A cysteine at the start of a helix, with acidic loops on one side and leucines and arginines on the other, marks the site addressed here on an anti-sigma factor antagonist.

Target sequence: MTPESDDRAPEPPAANPYARTRVDGGFTVVAAAGELDLATAGFLAEHLDAATATARPDVLVDLRGVEFFDCSGLRVLCRADSRAREQGGRLRVVTDDPRLHRLLRATGLWARFTPLPAIPRAQ

Starting minibinder, 88 residues: GIYEILKNDRDPLVIELSELTLDELAEKAKESGLDMSDLFKDAEEALDNGDVELAEEYIEDFARKLNDEELDIFITFWFAFFKIIASR

The predicted pose of the binder on its target:
């Protein structure tokens, strides 16, 4: 049982140049930005760990602000997806970047992370 | 194309692994818990023939059945595989 009024989910981590979190109509949206590699993927991971630490998380990872993404970022996504599923929820990704689409196909992860072109409208 | 993100990976482990032969890479993956020997052979042959769609089918079929721990290993070694192929 979760309190309702202004007692929403625990506050997300502070925004940083690589990640920020907000609630958008029933989704937790984690917007990633900049270059995500070994040195910086941890900033995204911190936000995704928090977003997936609740029961039945419904997380959207918005990759549209990402300028570079390598295996470090992809591992962070995979670990967050696993945690969301363990908690009975889901994680989806948002990108219309053809380079990220090709990455997902070339790594066999298209079915797991079939991307949305935009954040869906909650209603 | 598909080489742009994969061949520009900055992970020091991927870079180190990409200096191996494919046989050595497969052995390292096996030591880490994931036998990728047949996948590397099949994917290399498909890519050598220019059949990107077949290579993607092989990788999708392989990756679909991985558990979460295996998936983590898979990502590192697959990036290294692709970096090796792209350097040829």
């Amino acid at each position: 049982m979760t309190p309702e009024s202004d007692d929403r989910a625990p506050e997300p981590p502070a925004a940083n140049p690589y990640a920020r979190t907000r609630v958008d109509g029933g989704f937790t949206v984690v917007a990633a930005a900049g270059e995500l590699d070994l040195a910086t993927a941890g900033f995204l991971a911190e936000h995704l760990d928090a977003a997936t630490a609740t029961a039945r998380p419904d997380v959207l990872v918005d990759l549209r602000g990402v300028e570079f993404f390598d295996c470090s970022g992809l591992r962070v996504l995979c670990r967050a997806d696993s945690r969301a599923r363990e908690q009975g929820g889901r994680l989806r990704v948002v990108t219309d970047d053809p380079r990220l689409h090709r990455l997902l196909r070339a790594t066999g992860l298209w079915a797991r992370f079939t991307p949305l072109p935009a954040i869906p409208r909650a209603q | 194309g598909i080489y742009e993100i994969l061949k520009n990976d900055r992970d020091p482990l991927v870079i180190e692994l990409s200096e191996l032969t494919l046989d050595e890479l497969a052995e390292k993956a096996k030591e880490s818990g994931l036998d990728m020997s047949d996948l590397f052979k099949d994917a290399e042959e498909a890519l050598d023939n220019g059949d990107v769609e077949l290579a993607e089918e092989y990788i999708e079929d392989f990756a679909r059945k991985l558990n979460d721990e295996e998936l983590d290993i898979f990502i590192t070694f697959w990036f290294a595989f692709f970096k090796i192929i792209a350097s040829r």

Every structure and every verdict on binding is computed, not measured. Each trial changes one binder residue in the baseline, the best design so far.

Q: True or false: relative to the starting baseline, F79L would favor binding.

A: False; it is predicted to disfavor binding. In the binder's sixth helix, F79 rests against target D70, C71, L74 and T107. Leucine reaches only C71, apparently too small to span this surface.

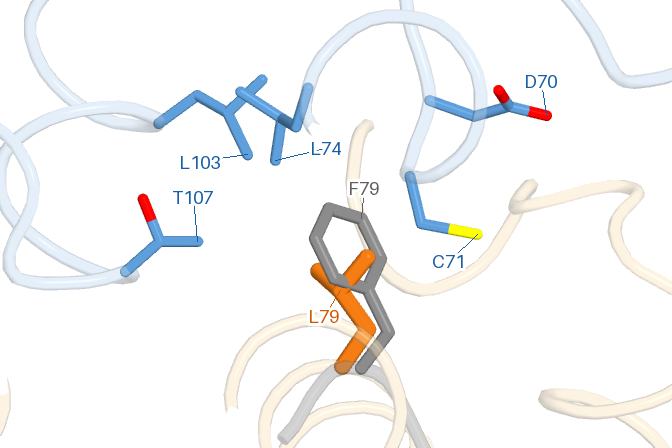
F79L is shown near target C71, L74 and T107, with the old side chain gray, the new orange and target residues blue. In every panel, a dashed line is a polar contact in that particular model; only those that persist from model to model count as bonds in the text.

Q: How does L6F change affinity for the target?

A: It is predicted to raise it. Leucine in the binder's first helix meets only target L103, whereas phenylalanine also reaches A106 and T107, probably burying more nonpolar surface. F6 joins the baseline.

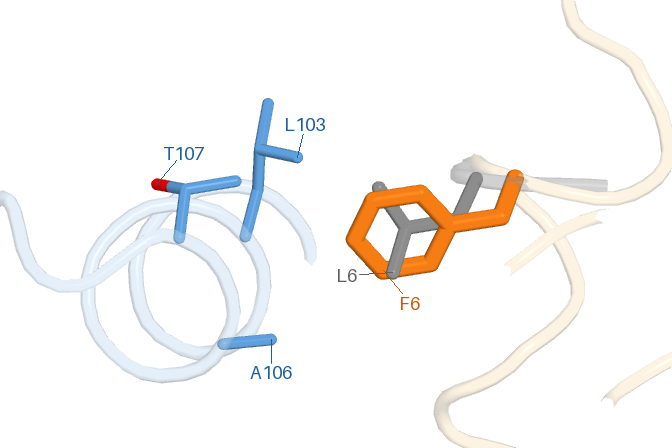
L6F is shown with target L103, A106 and T107.

Q: True or false: compared with the baseline, F79M changes binding very little.

A: False; predicted binding deteriorates. Methionine keeps target C71 but gives up D70, L74, L103 and T107. A flexible chain seems a poor substitute for a broad ring.

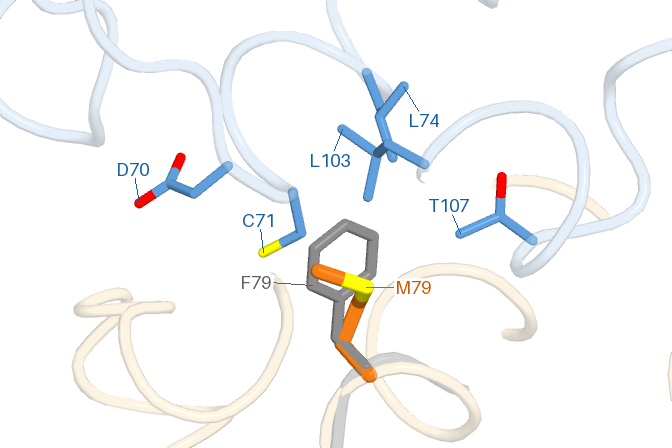
F79M is shown with target C71, L74, L103 and T107.

Q: Is R10K affinity-enhancing, affinity-reducing or affinity-neutral?

A: Affinity-reducing, by prediction. This binder loop arginine forms salt bridges with target E35 and D37, lies against F68 and hydrogen-bonds through its backbone to D70. Lysine retains only D37, suggesting that arginine's forked shape matters alongside its charge.

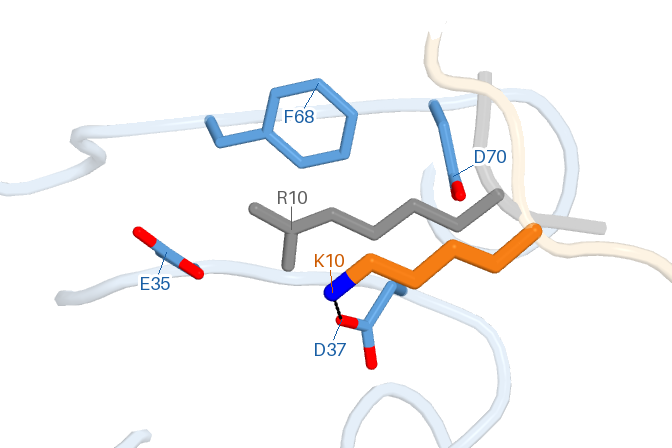
R10K is shown with target E35, D37, F68 and D70.

Q: True or false: E56K would favor binding.

A: False; it is expected to disfavor binding strongly. E56, in the binder's fifth helix, pairs with target R102 and touches R105. Lysine holds no lasting contact, plausibly because those arginines repel it.

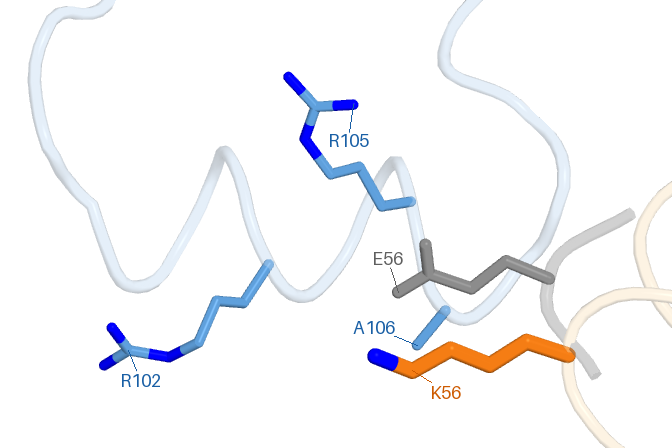
E56K is shown with target R102 and R105.

Q: What does R10T do to affinity?

A: It lowers predicted affinity. Threonine only grazes target L38 and D70, and the salt bridges to E35 and D37 vanish, as expected of a short, neutral side chain.

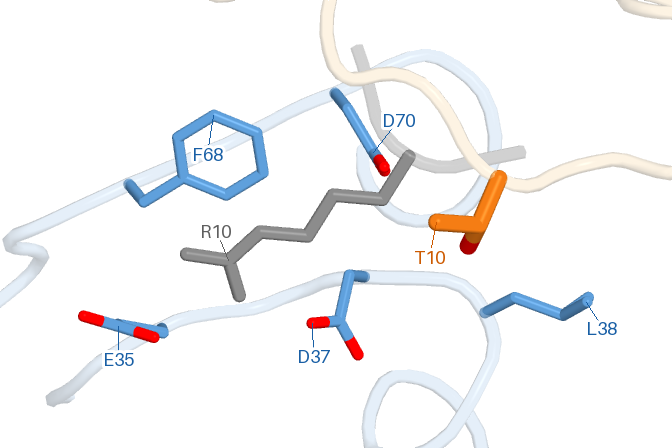
R10T is shown with target E35, D37, L38 and D70.

Q: True or false: D68T makes little difference to binding.

A: True, as modelled. In the binder's sixth helix, either residue hydrogen-bonds to target S82. Threonine removes a negative charge near target E86, but two contacts elsewhere lapse and no net benefit appears. The baseline keeps D68.

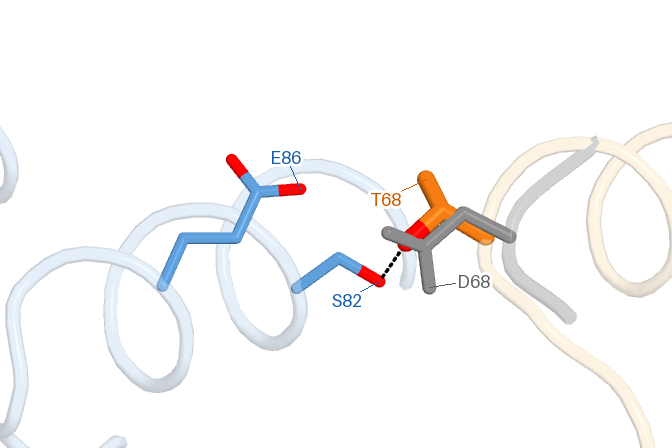
D68T is shown with target S82 and E86.

Q: Does I2P count as affinity-enhancing, reducing or neutral?

A: Enhancing, in the prediction. Near the binder's N-terminus, isoleucine leans on target R102, while proline merely brushes it. The contacts do not explain the gain, though proline may stiffen this loop. P2 is carried forward.

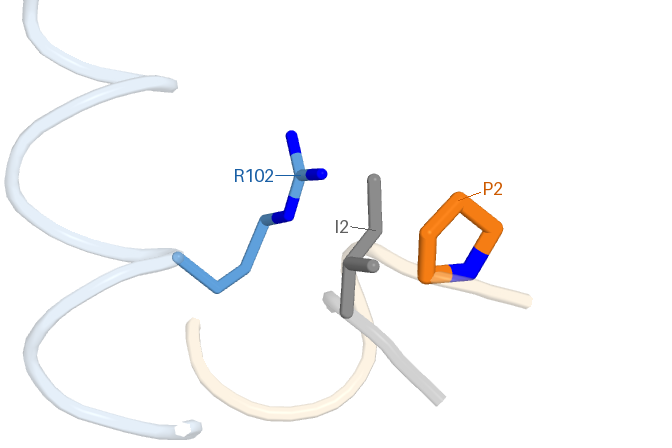
I2P is shown with target R102.

Q: True or false: relative to the baseline, E56I would strengthen binding.

A: False; computed binding is far weaker. Isoleucine touches target R105 just as glutamate does, so that contact alone explains little. Together with E56K, this suggests that negative charge matters beside target R102 and R105.

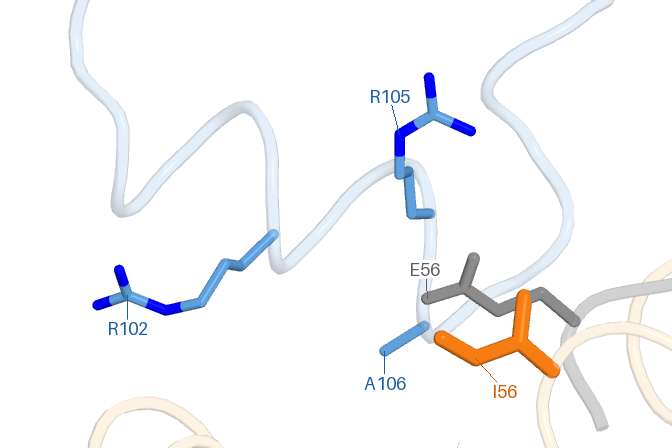
E56I is shown with target R102 and R105.

Q: How does P12D affect affinity?

A: It is expected to lower it. Proline, in the binder's second helix, nestles against target L38, which aspartate hardly reaches. A charged group is probably a poor partner for that leucine.

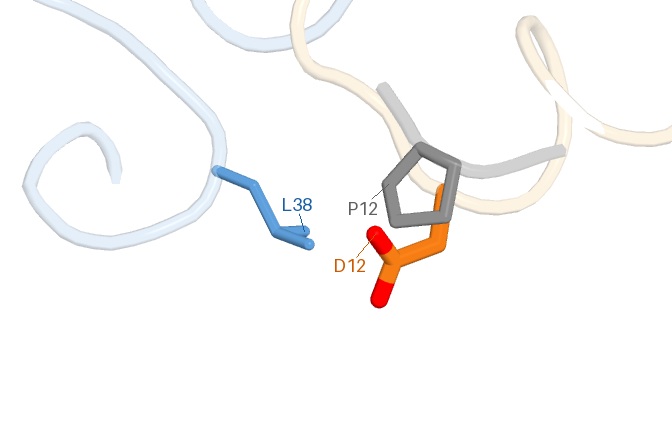
P12D is shown with target L38.

Q: True or false: F74Y changes binding very little.

A: False; predicted binding improves greatly. Either ring, in the binder's sixth helix, lies against target T107, but tyrosine adds a hydrogen bond to that residue's backbone. Gaining a polar anchor without sacrificing packing likely explains the improvement. Y74 enters the baseline.

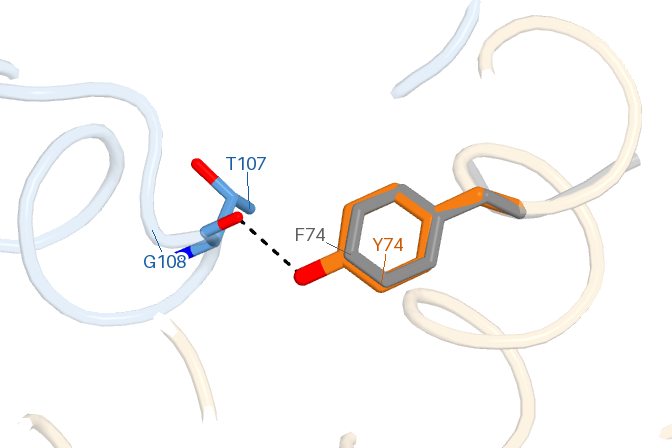
F74Y is shown with target T107 and G108.

Q: Is L66W affinity-enhancing, reducing or neutral?

A: Reducing, as computed. Neither residue at this binder loop position has a persistent target contact. Elsewhere, contacts come and go, with binder D72 losing a salt bridge to target R75, so the bulky ring may act indirectly by shifting the neighboring helix.

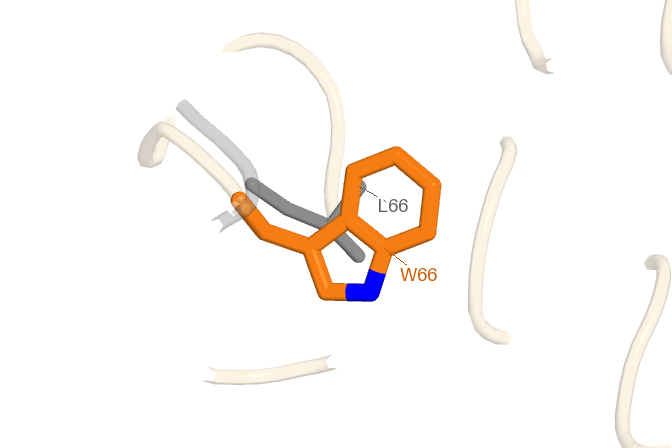
L66W is shown with no target residue close enough to draw.

Q: True or false: D9S would favor binding.

A: True, by prediction. The binder's loop aspartate hydrogen-bonds to the backbone of target C71 but sits beside the like-charged D70. Serine gives up C71 and hydrogen-bonds to D70, as does the backbone of binder D11 now. Relief of repulsion is a plausible cause, and S9 is kept.

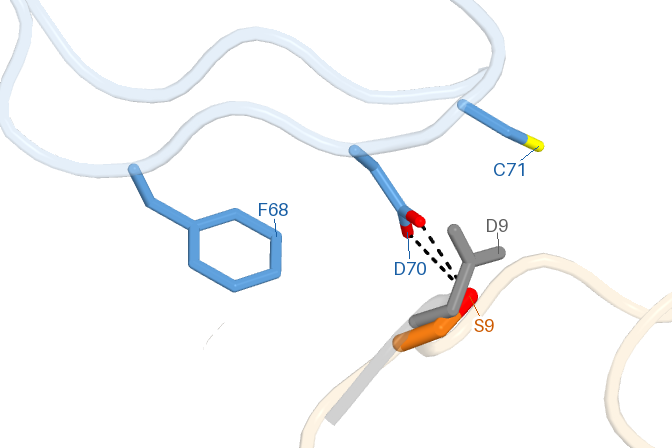
D9S is shown with target D70 and C71.

Q: How does F82L change affinity?

A: It leaves predicted affinity about the same. Both residues meet target A106 from the binder's sixth helix, so a ring seems unnecessary here. Elsewhere, new packing may offset lost hydrogen bonds to target D70. The baseline retains F82.

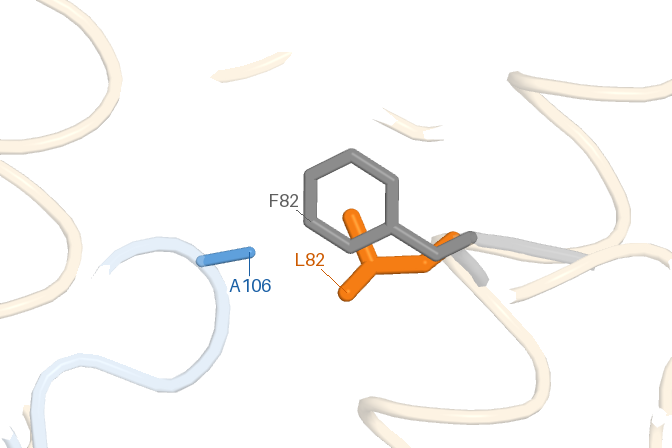
F82L is shown with target A106.

Q: True or false: on the present baseline, F79M changes binding very little.

A: False; modelled binding deteriorates sharply. Methionine still meets target C71 and L103 but loses D70, and binder S9 and D11 lose their hydrogen bonds to that aspartate too. The ring may help keep this part of the interface aligned.

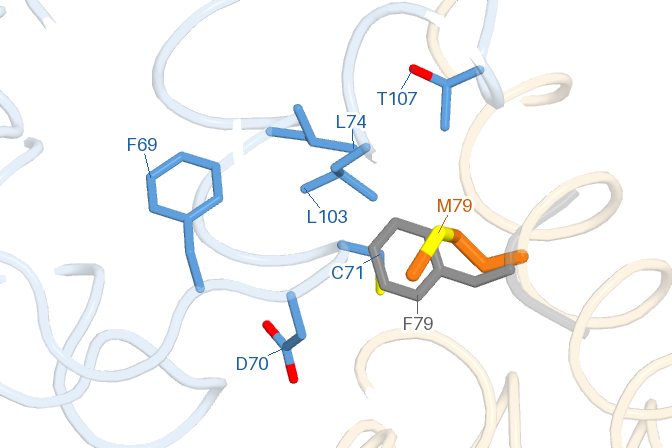
F79M is shown with target D70, C71 and L103.

Q: Does R10E enhance affinity, reduce it or leave it alone?

A: It is predicted to reduce it. Arginine's links to target E35, D37, F68 and D70 all disappear, and glutamate finds no stable partner, probably because the acidic patch repels it.

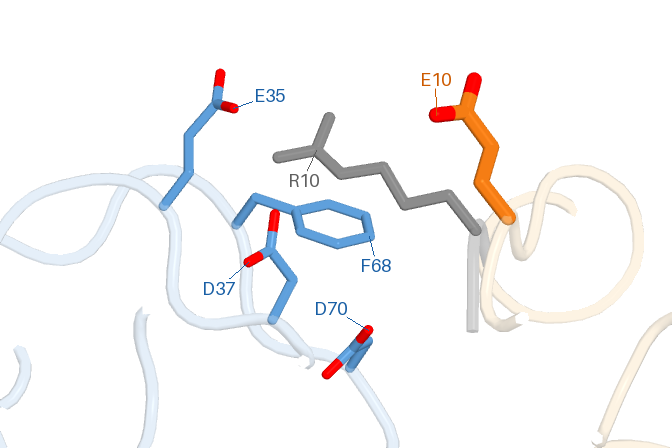
R10E is shown with target E35, D37, F68 and D70.

Q: True or false: D72E would favor binding.

A: False; predicted binding is essentially unaffected. Aspartate in the binder's sixth helix touches target R75 and forms a salt bridge with R79. Glutamate bridges to both, but its greater flexibility may cancel the benefit. D72 stays.

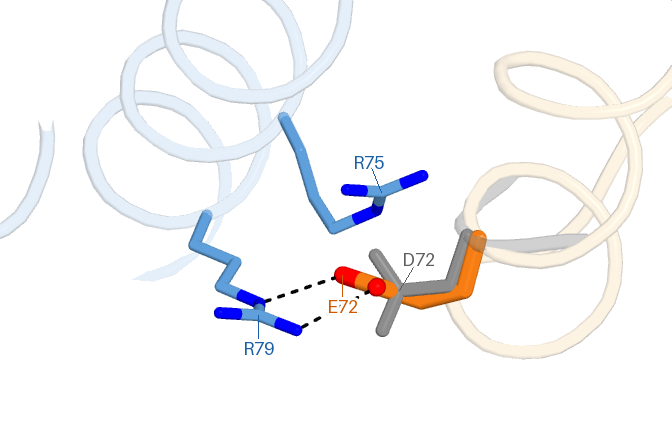
D72E is shown with target R75 and R79.

The best design overall carries I2P, L6F, D9S and F74Y. It ranks far above the start, with a confidently predicted interface.

Final sequence: GPYEIFKNSRDPLVIELSELTLDELAEKAKESGLDMSDLFKDAEEALDNGDVELAEEYIEDFARKLNDEELDIYITFWFAFFKIIASR

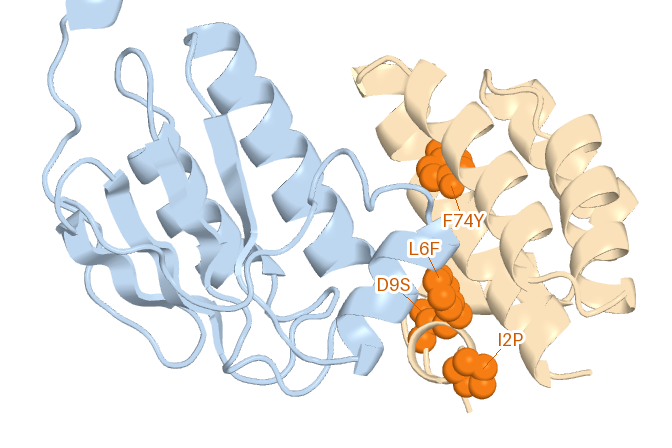
The final complex is shown with the target pale blue, the binder pale orange and side chains that differ from the start as orange spheres.

Q: What does this target want from a binder?

A: The predictions favor aromatic rings over its central surface: binder F6 against target L103, A106 and T107, binder F79 against target D70, C71 and L103, and binder Y74 hydrogen-bonded to the backbone of target T107. Binder I75 and W78 also line this surface, though neither is varied.

Around the edges, they favor complementary polar groups: binder R10 for target E35 and D37, binder E56 for target R102 and R105, and a neutral serine at binder position 9 beside target D70. Proline is preferred at binder positions 2 and 12, while 68, 72 and 82 tolerate the modest changes tried.

In the binder, the predictions argue against leucine or methionine at 79, replacing R10 even with lysine, removing or reversing the charge at 56, aspartate at 9 or 12, and tryptophan at 66.